Interviewer: The target is an integrase zinc-binding domain-containing protein from Paragonimus skrjabini miyazakii.

Its sequence: MEKLEEQIRNGWPDNARQVSEIIRPYFKVRDELTIDSGLVFRGERLVIPRAARKLTMQEVHRSHLGVGSCTRCAKNTVYWPGMTSHIKGFVSTCTVCKQYKTRQPNELLRNEHHPQMIASM

The starting binder, a nanobody numbered sequentially along its chain: QVQLQESGGGLVQAGGSLRLSCAASGITGTIIFMAWYRQTPGKQRERIAIIIRGGGTSYVDSVKGRFTISRDDAKNTMYLQMNSLIPEDTAVYYCNLGLRIGGPLEEFWGRGTQVTVSS

Backbone model:
Amino acid sequence: MEKLEEQIRNGWPDNARQVSEIIRPYFKVRDELTIDSGLVFRGERLVIPRAARKLTMQEVHRSHLGVGSCTRCAKNTVYWPGMTSHIKGFVSTCTVCKQYKTRQPNELLRNEHHPQMIASM
Amino acid sequence: QVQLQESGGGLVQAGGSLRLSCAASGITGTIIFMAWYRQTPGKQRERIAIIIRGGGTSYVDSVKGRFTISRDDAKNTMYLQMNSLIPEDTAVYYCNLGLRIGGPLEEFWGRGTQVTVSS
């Protein structure tokens, strides 16, 4: 995160090849990145460092909803490069979800994922 | 209203340990981070540890390996375990909460708790 913060403060070159490989995955969203209180945001979404990504996916998938619902919930609050595919992988390996039948009761469950609901602890 | 209350400060001998607690009440919206700051007389308040949404932690070099931030989400309480304390750790320690209710990030502060490390 320190290298990404430095890049944001110093500005971006015109070409992705001119940034370090560690920072390069952020180049495509560079215009949306800001620093607030020592944290990096993409718009309203908190940029999650690599070390916190697994725990973040566990939190997003706490209700054991499918990939689509978890991805929508995460996109409202957090960001990291490759997040959608990481969530897909995480959800597809969940043993609790494998134990339940695939029949869905109805679509009302999809309406429970509002951004403000994620932080209730 | 959001309120933060620190506890666990006090006087301790060098090499000793303390555990600070920060109980948060009145929480609405999304917790983005919780952090510990400290301040010595004549200096600006410094963030020494932070725990972000998802459980990630970060520390300043002067406390890395000695201090551990953690949280109990069921109780909305954050902790700072301070080991191997040295006189340079003497300061007022503040709890800090970053919260998003649907707009800009809002920060809230506790009143602070004194930690004094004697040689």
């Amino acid at each position: 995160m320190e290298k990404l913060e430095e890049q944001i403060r110093n500005g971006w070159p015109d070409n992705a090849r001119q940034v370090s490989e560690i920072i390069r995955p952020y180049f495509k969203v560079r215009d949306e990145l800001t620093i607030d209180s020592g944290l990096v945001f993409r718009g309203e979404r908190l940029v999650i460092p690599r070390a916190a990504r697994k725990l973040t996916m566990q939190e997003v998938h706490r209700s054991h909803l499918g990939v689509g619902s978890c991805t929508r919930c995460a996109k409202n609050t957090v960001y990291w490069p490759g997040m959608t595919s990481h969530i897909k992988g995480f959800v597809s390996t969940c043993t609790v979800c494998k134990q339940y039948k695939t029949r869905q009761p109805n679509e009302l469950l999809r309406n429970e994922h509002h951004p403000q609901m994620i932080a209730s602890m | 209203q959001v309120q933060l209350q620190e506890s666990g400060g006090g006087l301790v001998q060098a090499g000793g340990s303390l555990r600070l607690s920060c109980a948060a009440s009145g929480i609405t919206g999304t917790i983005i981070f919780m952090a510990w700051y400290r301040q010595t007389p004549g200096k600006q308040r410094e963030r020494i540890a932070i725990i972000i949404r998802g459980g990630g932690t970060s520390y300043v070099d002067s406390v890395k390996g000695r201090f551990t931030i953690s949280r109990d989400d069921a109780k909305n309480t954050m902790y700072l375990q301070m080991n191997s304390l040295i006189p340079e750790d003497t300061a007022v320690y503040y709890c800090n909460l970053g919260l998003r209710i649907g707009g800009p990030l809002e920060e809230f502060w506790g009143r602070g708790t004194q930690v004094t490390v004697s040689s």

Every structure and binding outcome here is predicted, not measured.

In round one, do Ile50Leu and Gly55Leu reduce the binder's affinity?

Designer: Yes, they reduce predicted affinity. In the binder's CDR2 loop, Ile50 rests against target Leu39, while Gly55 grazes target Leu55. The variant has no reliable pose, so neither mutation can be singled out.

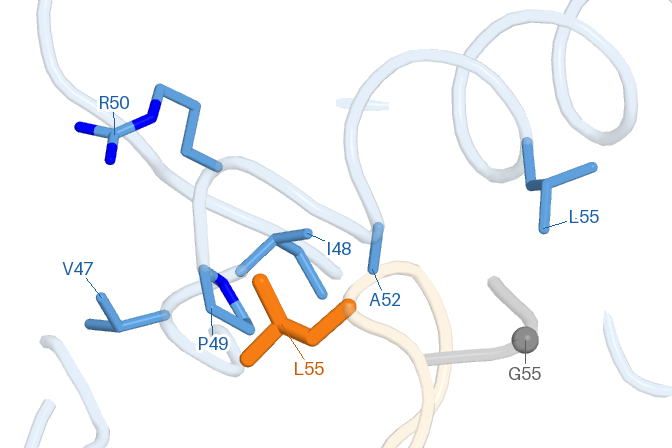
Gly55Leu overlaid on the earlier pose near target Ala52 and Leu55, with the old side chain gray, the new one orange and target residues blue. In every panel, a dashed line is a polar contact in that particular model; the discussion ignores those that don't recur across predictions.

Interviewer: Does Arg100Ile, in CDR3, improve on the starting design?

Designer: No, it is a predicted regression. Binder Arg100 forms a salt bridge with target Glu44. Isoleucine cannot pair with that charge, which may be why no convincing pose emerges.

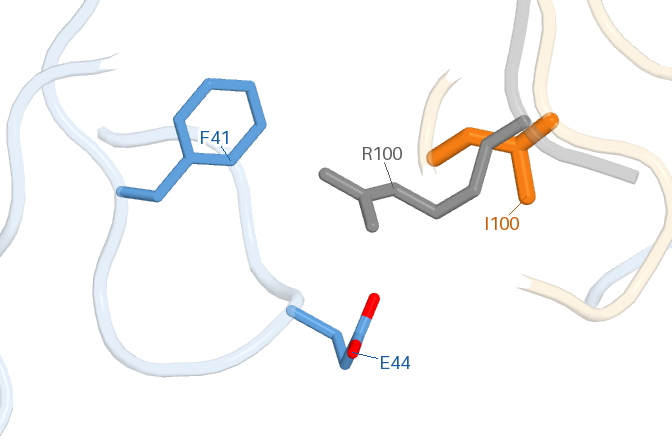
Arg100Ile overlaid on the earlier pose beside target Phe41 and Glu44.

Interviewer: With Gly54Tyr and Gly56Tyr, does the binder lose or gain affinity?

Designer: It gains predicted affinity and becomes the running best. Both CDR2 glycines only brush the target. Now Tyr54 lies against target Thr56, Glu59, Val60 and Val78 and hydrogen-bonds to Thr77, while Tyr56 covers target Pro49, Ala51 and Ala52.

The pose shifts, bringing binder Leu105 onto target Phe41, though binder Ile52 leaves target Pro49 and the Arg100 salt bridge breaks. Together, the rings probably cover enough of this largely helical surface to outweigh those losses.

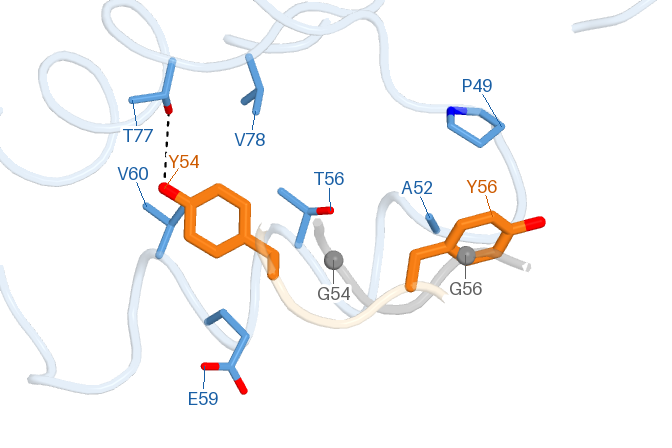
Gly54Tyr and Gly56Tyr among target Pro49, Ala52, Thr56, Glu59, Val60, Thr77 and Val78.

Interviewer: Do Gly55Ser and Tyr56Glu reduce that design's affinity?

Designer: Yes, predicted affinity falls sharply. The variant cannot be placed with confidence. Binder Tyr56 covers a nonpolar patch, target Pro49, Ala51 and Ala52, that probably suits a charged glutamate poorly, though the serine may contribute.

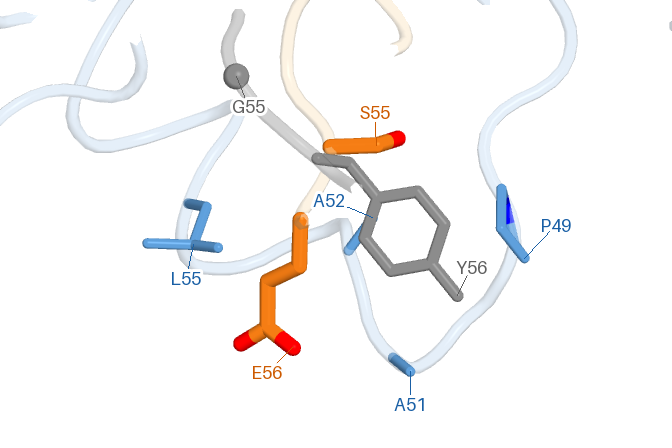
Tyr56Glu and Gly55Ser near target Pro49, Ala51, Ala52 and Leu55.

Interviewer: Do Ile31Gly and Leu97Glu represent an improvement in binding?

Designer: Yes, a large predicted improvement, and both carry forward in the running best. In CDR1, Ile31 skims target Ser120, whereas Gly31 has no lasting contact. Position 97, in CDR3, has none before or after. The pose shifts, but the contacts do not explain the gain.

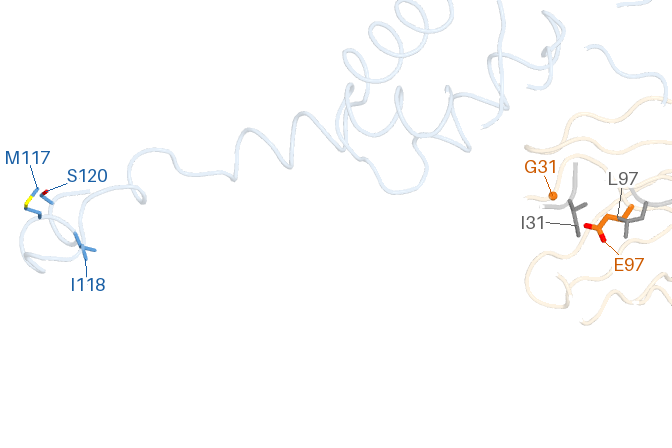
Ile31Gly and Leu97Glu with target Met117, Ile118 and Ser120.

Interviewer: Does Leu105Val lose or gain affinity relative to the running best?

Designer: It loses a great deal of predicted affinity. Leu105, in CDR3, reaches target Asp36 and Phe41, both on strands, while valine touches only Phe41. As the pose shifts, binder Tyr56 loses target Ala51 and binder Arg100 loses target Phe41. Leucine's extra reach seems to help seat the wider interface.

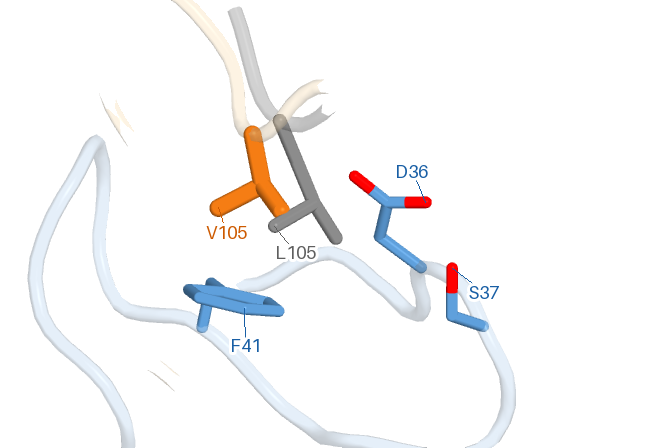
Leu105Val beside target Asp36, Ser37 and Phe41.

Interviewer: Do Ile32Tyr and Gly55His reduce affinity?

Designer: Yes, the predicted drop is large. In CDR1, Tyr32 keeps isoleucine's contact with target Phe41, adds Leu46 and hydrogen-bonds to the Glu44 backbone. Meanwhile, binder Arg100 loses its own bond to that backbone. His55 grazes target Leu55, as glycine does, plus Glu59. The tyrosine may be displacing a useful interaction, but its effect cannot be separated from the histidine's.

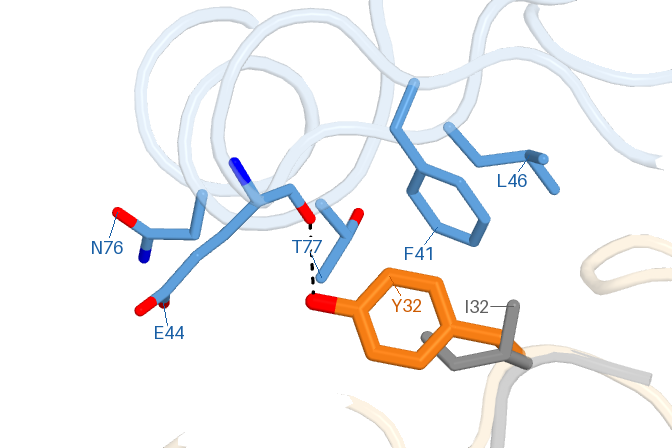
Ile32Tyr near target Phe41, Glu44 and Leu46.

Interviewer: Is Arg53Ile with Tyr54Gly an improvement?

Designer: No, a large predicted regression. In the running best, Arg53 lies against target Thr77, and Tyr54 against target Thr56, Glu59, Val60 and Val78. The variant docks differently, with Ile53 on target Leu55, Thr56 and Glu59, and Gly54 just brushing target Ala52 and Leu55. Losing the ring is the likelier cause, though this pair alone cannot establish it.

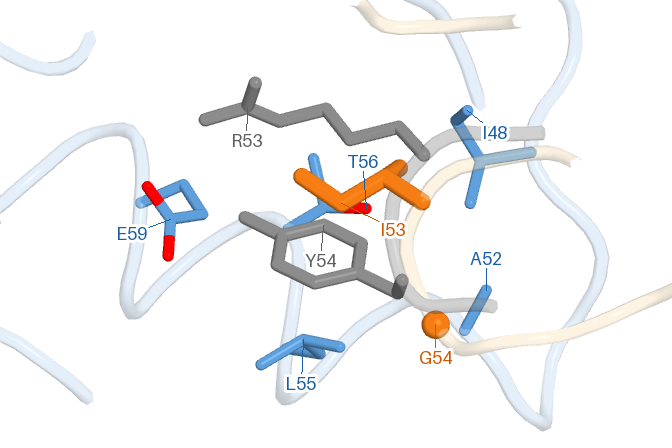
Tyr54Gly and Arg53Ile near target Ala52, Leu55, Thr56 and Glu59, with the old binder overlaid on the new pose.

Interviewer: Do Tyr54Arg and Gly103Glu bring a loss or a gain?

Designer: A large loss in predicted affinity. The binder adopts another pose, where Arg54 keeps none of tyrosine's contacts and finds no steady replacement. In CDR3, Gly103 lightly touches target Glu44, but Glu103 has no stable partner. Arginine may be a poor substitute for a packed ring, and the two glutamates could repel.

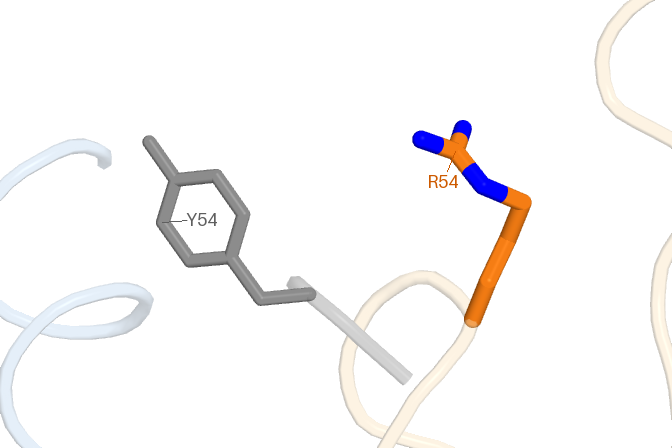
Tyr54Arg with the old binder overlaid on the new pose and no target residue near enough to draw.

Interviewer: Do Phe33Leu and Arg100Tyr reduce affinity?

Designer: Yes, predicted affinity drops steeply, and no dependable pose remains. Phe33, in CDR1, sits against target Ser37 and Leu39. Binder Arg100 touches target Phe41 and Glu44 and hydrogen-bonds to the latter's backbone. Either a smaller side chain at 33 or the missing charge at 100 could be responsible.

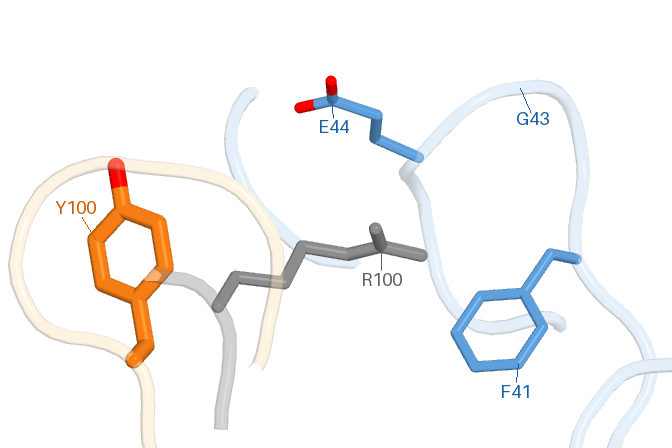
Arg100Tyr overlaid on the earlier pose near target Phe41, Gly43 and Glu44.

Interviewer: Does the variant with Ile52Trp and Leu105Tyr improve binding?

Designer: No, it is a large computed regression. Binder Ile52 meets target Leu46, and binder Leu105 meets target Asp36 and Phe41. Bulky aromatics may crowd these sites, but there is no trustworthy pose to check that against.

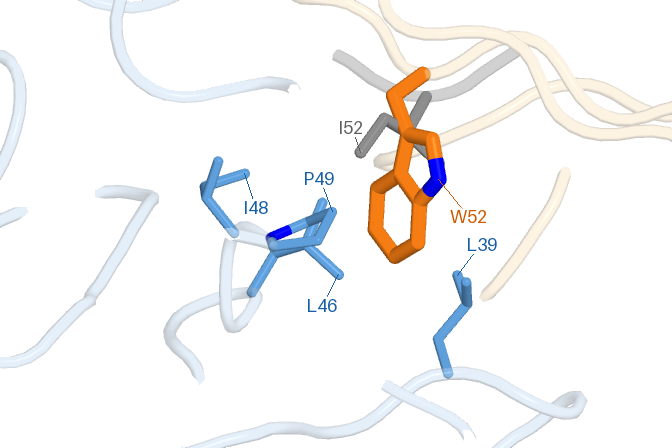
Ile52Trp overlaid on the earlier pose among target Leu39, Leu46, Ile48 and Pro49.

Interviewer: Does Tyr56Gly alone lose or gain affinity?

Designer: It loses heavily in the prediction. Glycine has no side chain to cover target Pro49, Ala51 and Ala52, and the pose becomes uncertain. Although the starting design has glycine here, the running best appears to depend on the tyrosine.

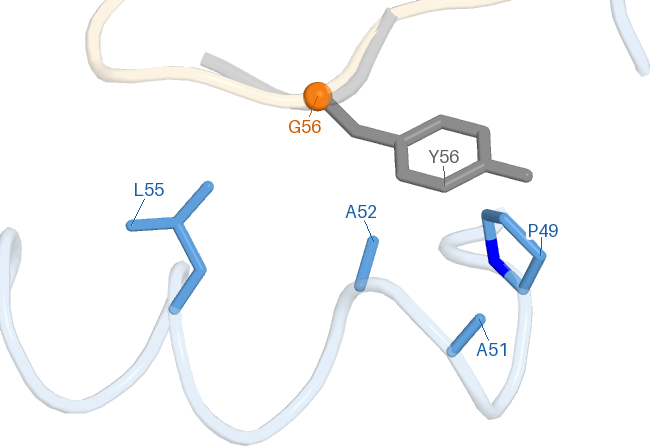
Tyr56Gly overlaid on the earlier pose beside target Pro49, Ala51 and Ala52.

Interviewer: Do Ile32Glu and Tyr54Phe reduce affinity?

Designer: Yes, they reduce modelled affinity. Glu32 still touches target Phe41, and Phe54 keeps tyrosine's packing partners, so the contacts offer no explanation. A charge beside the nonpolar Phe41 could be costly, as could removing the tyrosine hydroxyl.

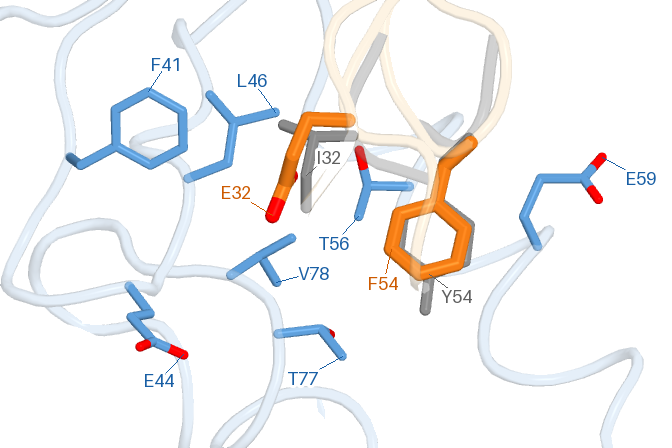
Tyr54Phe and Ile32Glu with target Phe41, Thr56, Glu59 and Val78.

Interviewer: Is Ile32Tyr paired with Leu105Arg an improvement?

Designer: No, predicted binding is much worse. Arg105 keeps target Phe41, forms a salt bridge with Asp36 and hydrogen-bonds to the Gly43 backbone. But the pose shifts: binder position 32 trades target Phe41 for Leu46, and binder Arg100 loses target Phe41 and its bond to the Glu44 backbone. That bond disappears in both Tyr32 variants, hinting that the new polar contacts come at the expense of a more useful arrangement.

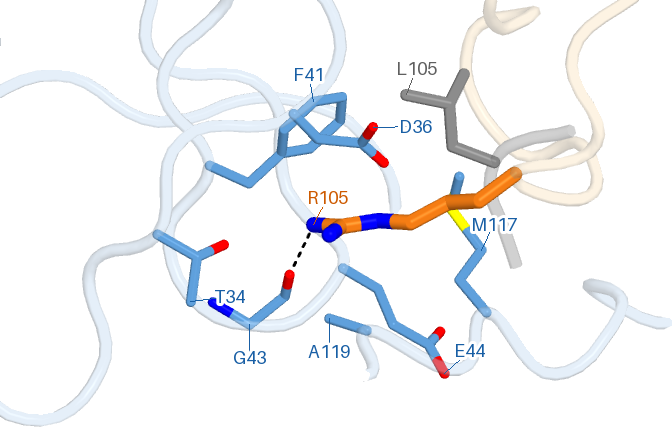
Leu105Arg near target Asp36, Phe41 and Gly43, with the old binder overlaid on the new pose.

Interviewer: With Tyr54Phe and Glu107Ser, is affinity lost or gained?

Designer: Much predicted affinity is lost. Phe54 again preserves the ring's packing, and binder Ile32 even picks up target Leu46. However, Glu107 in CDR3 hydrogen-bonds to target Ser37, and the shorter serine makes no steady contact. That lost bond is a plausible cause, though Tyr54Phe may share the blame.

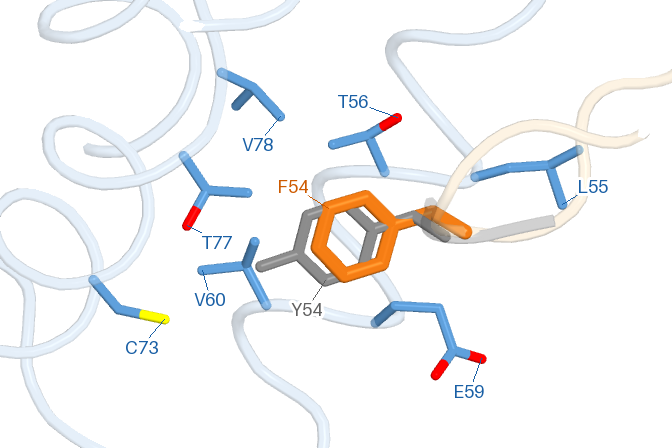
Tyr54Phe among target Thr56, Glu59, Val60 and Val78.

Interviewer: Does Arg53Ile by itself reduce affinity?

Designer: No, it raises predicted affinity and gives a new running best. Isoleucine rests on target Thr77, as arginine does, and the pose shifts. A compact nonpolar side chain may suit threonine's methyl group, although the unchanged contact does not settle that. The result also points to Tyr54Gly as the trouble in their earlier pairing.

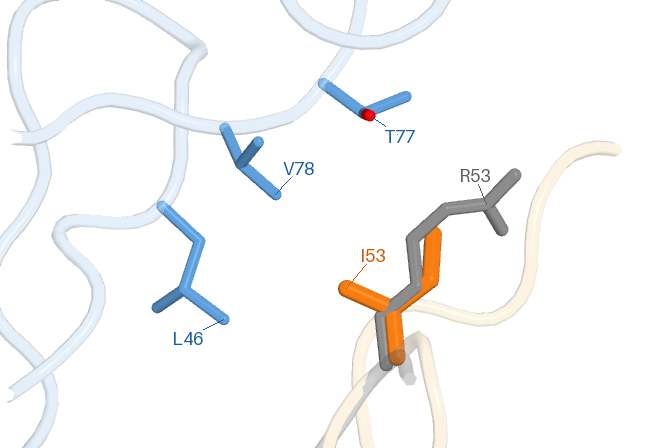
Arg53Ile near target Leu46, Thr77 and Val78.

Interviewer: Which design is best overall?

Designer: That one, carrying Ile31Gly, Arg53Ile, Gly54Tyr, Gly56Tyr and Leu97Glu. It is predicted to bind far better than the start, with a confidently modelled interface.

Its sequence: QVQLQESGGGLVQAGGSLRLSCAASGITGTGIFMAWYRQTPGKQRERIAIIIIYGYTSYVDSVKGRFTISRDDAKNTMYLQMNSLIPEDTAVYYCNEGLRIGGPLEEFWGRGTQVTVSS

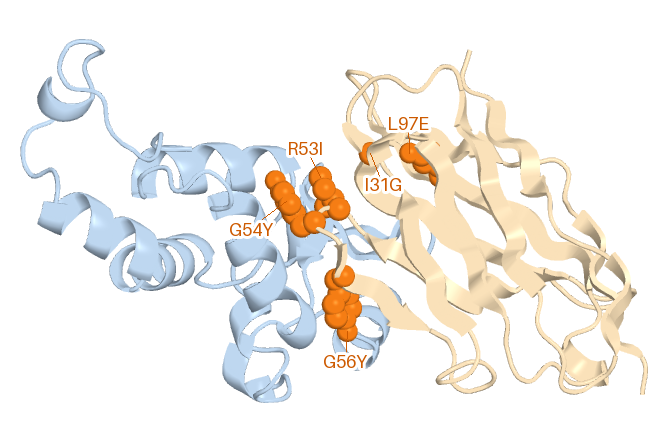
The final complex, with the target pale blue, the binder pale orange and side chains that differ from the start as orange spheres.

Interviewer: What does this target want from a binder?

Designer: The predictions favor tyrosines at binder positions 54 and 56, the first against target Thr56, Glu59, Val60 and Val78, the second over target Pro49, Ala51 and Ala52. Beside them, isoleucine is preferred to arginine at 53. Gly31 and Glu97 are favored as a pair, for unclear reasons.

On the target's strands, the favored design covers Leu39, Phe41 and Leu46 with nonpolar binder residues: Ile32, Phe33, Ile50, Ile52 and Leu105. The target's loops take polar partners, with binder Arg100 bonding to the Glu44 backbone, binder Glu107 to Ser37, and framework Arg47 to the Ser37 backbone.

The predictions most directly disfavor stripping the binder's ring at 56, shortening Leu105 or replacing Arg100 with isoleucine. Paired mutations suggest, less firmly, avoiding extra bulk at 32, 52, 55 and 105, negative charge at 32 or 56, and replacements for Tyr54 or Glu107. A new hydrogen bond or salt bridge needs weighing against the contacts it displaces.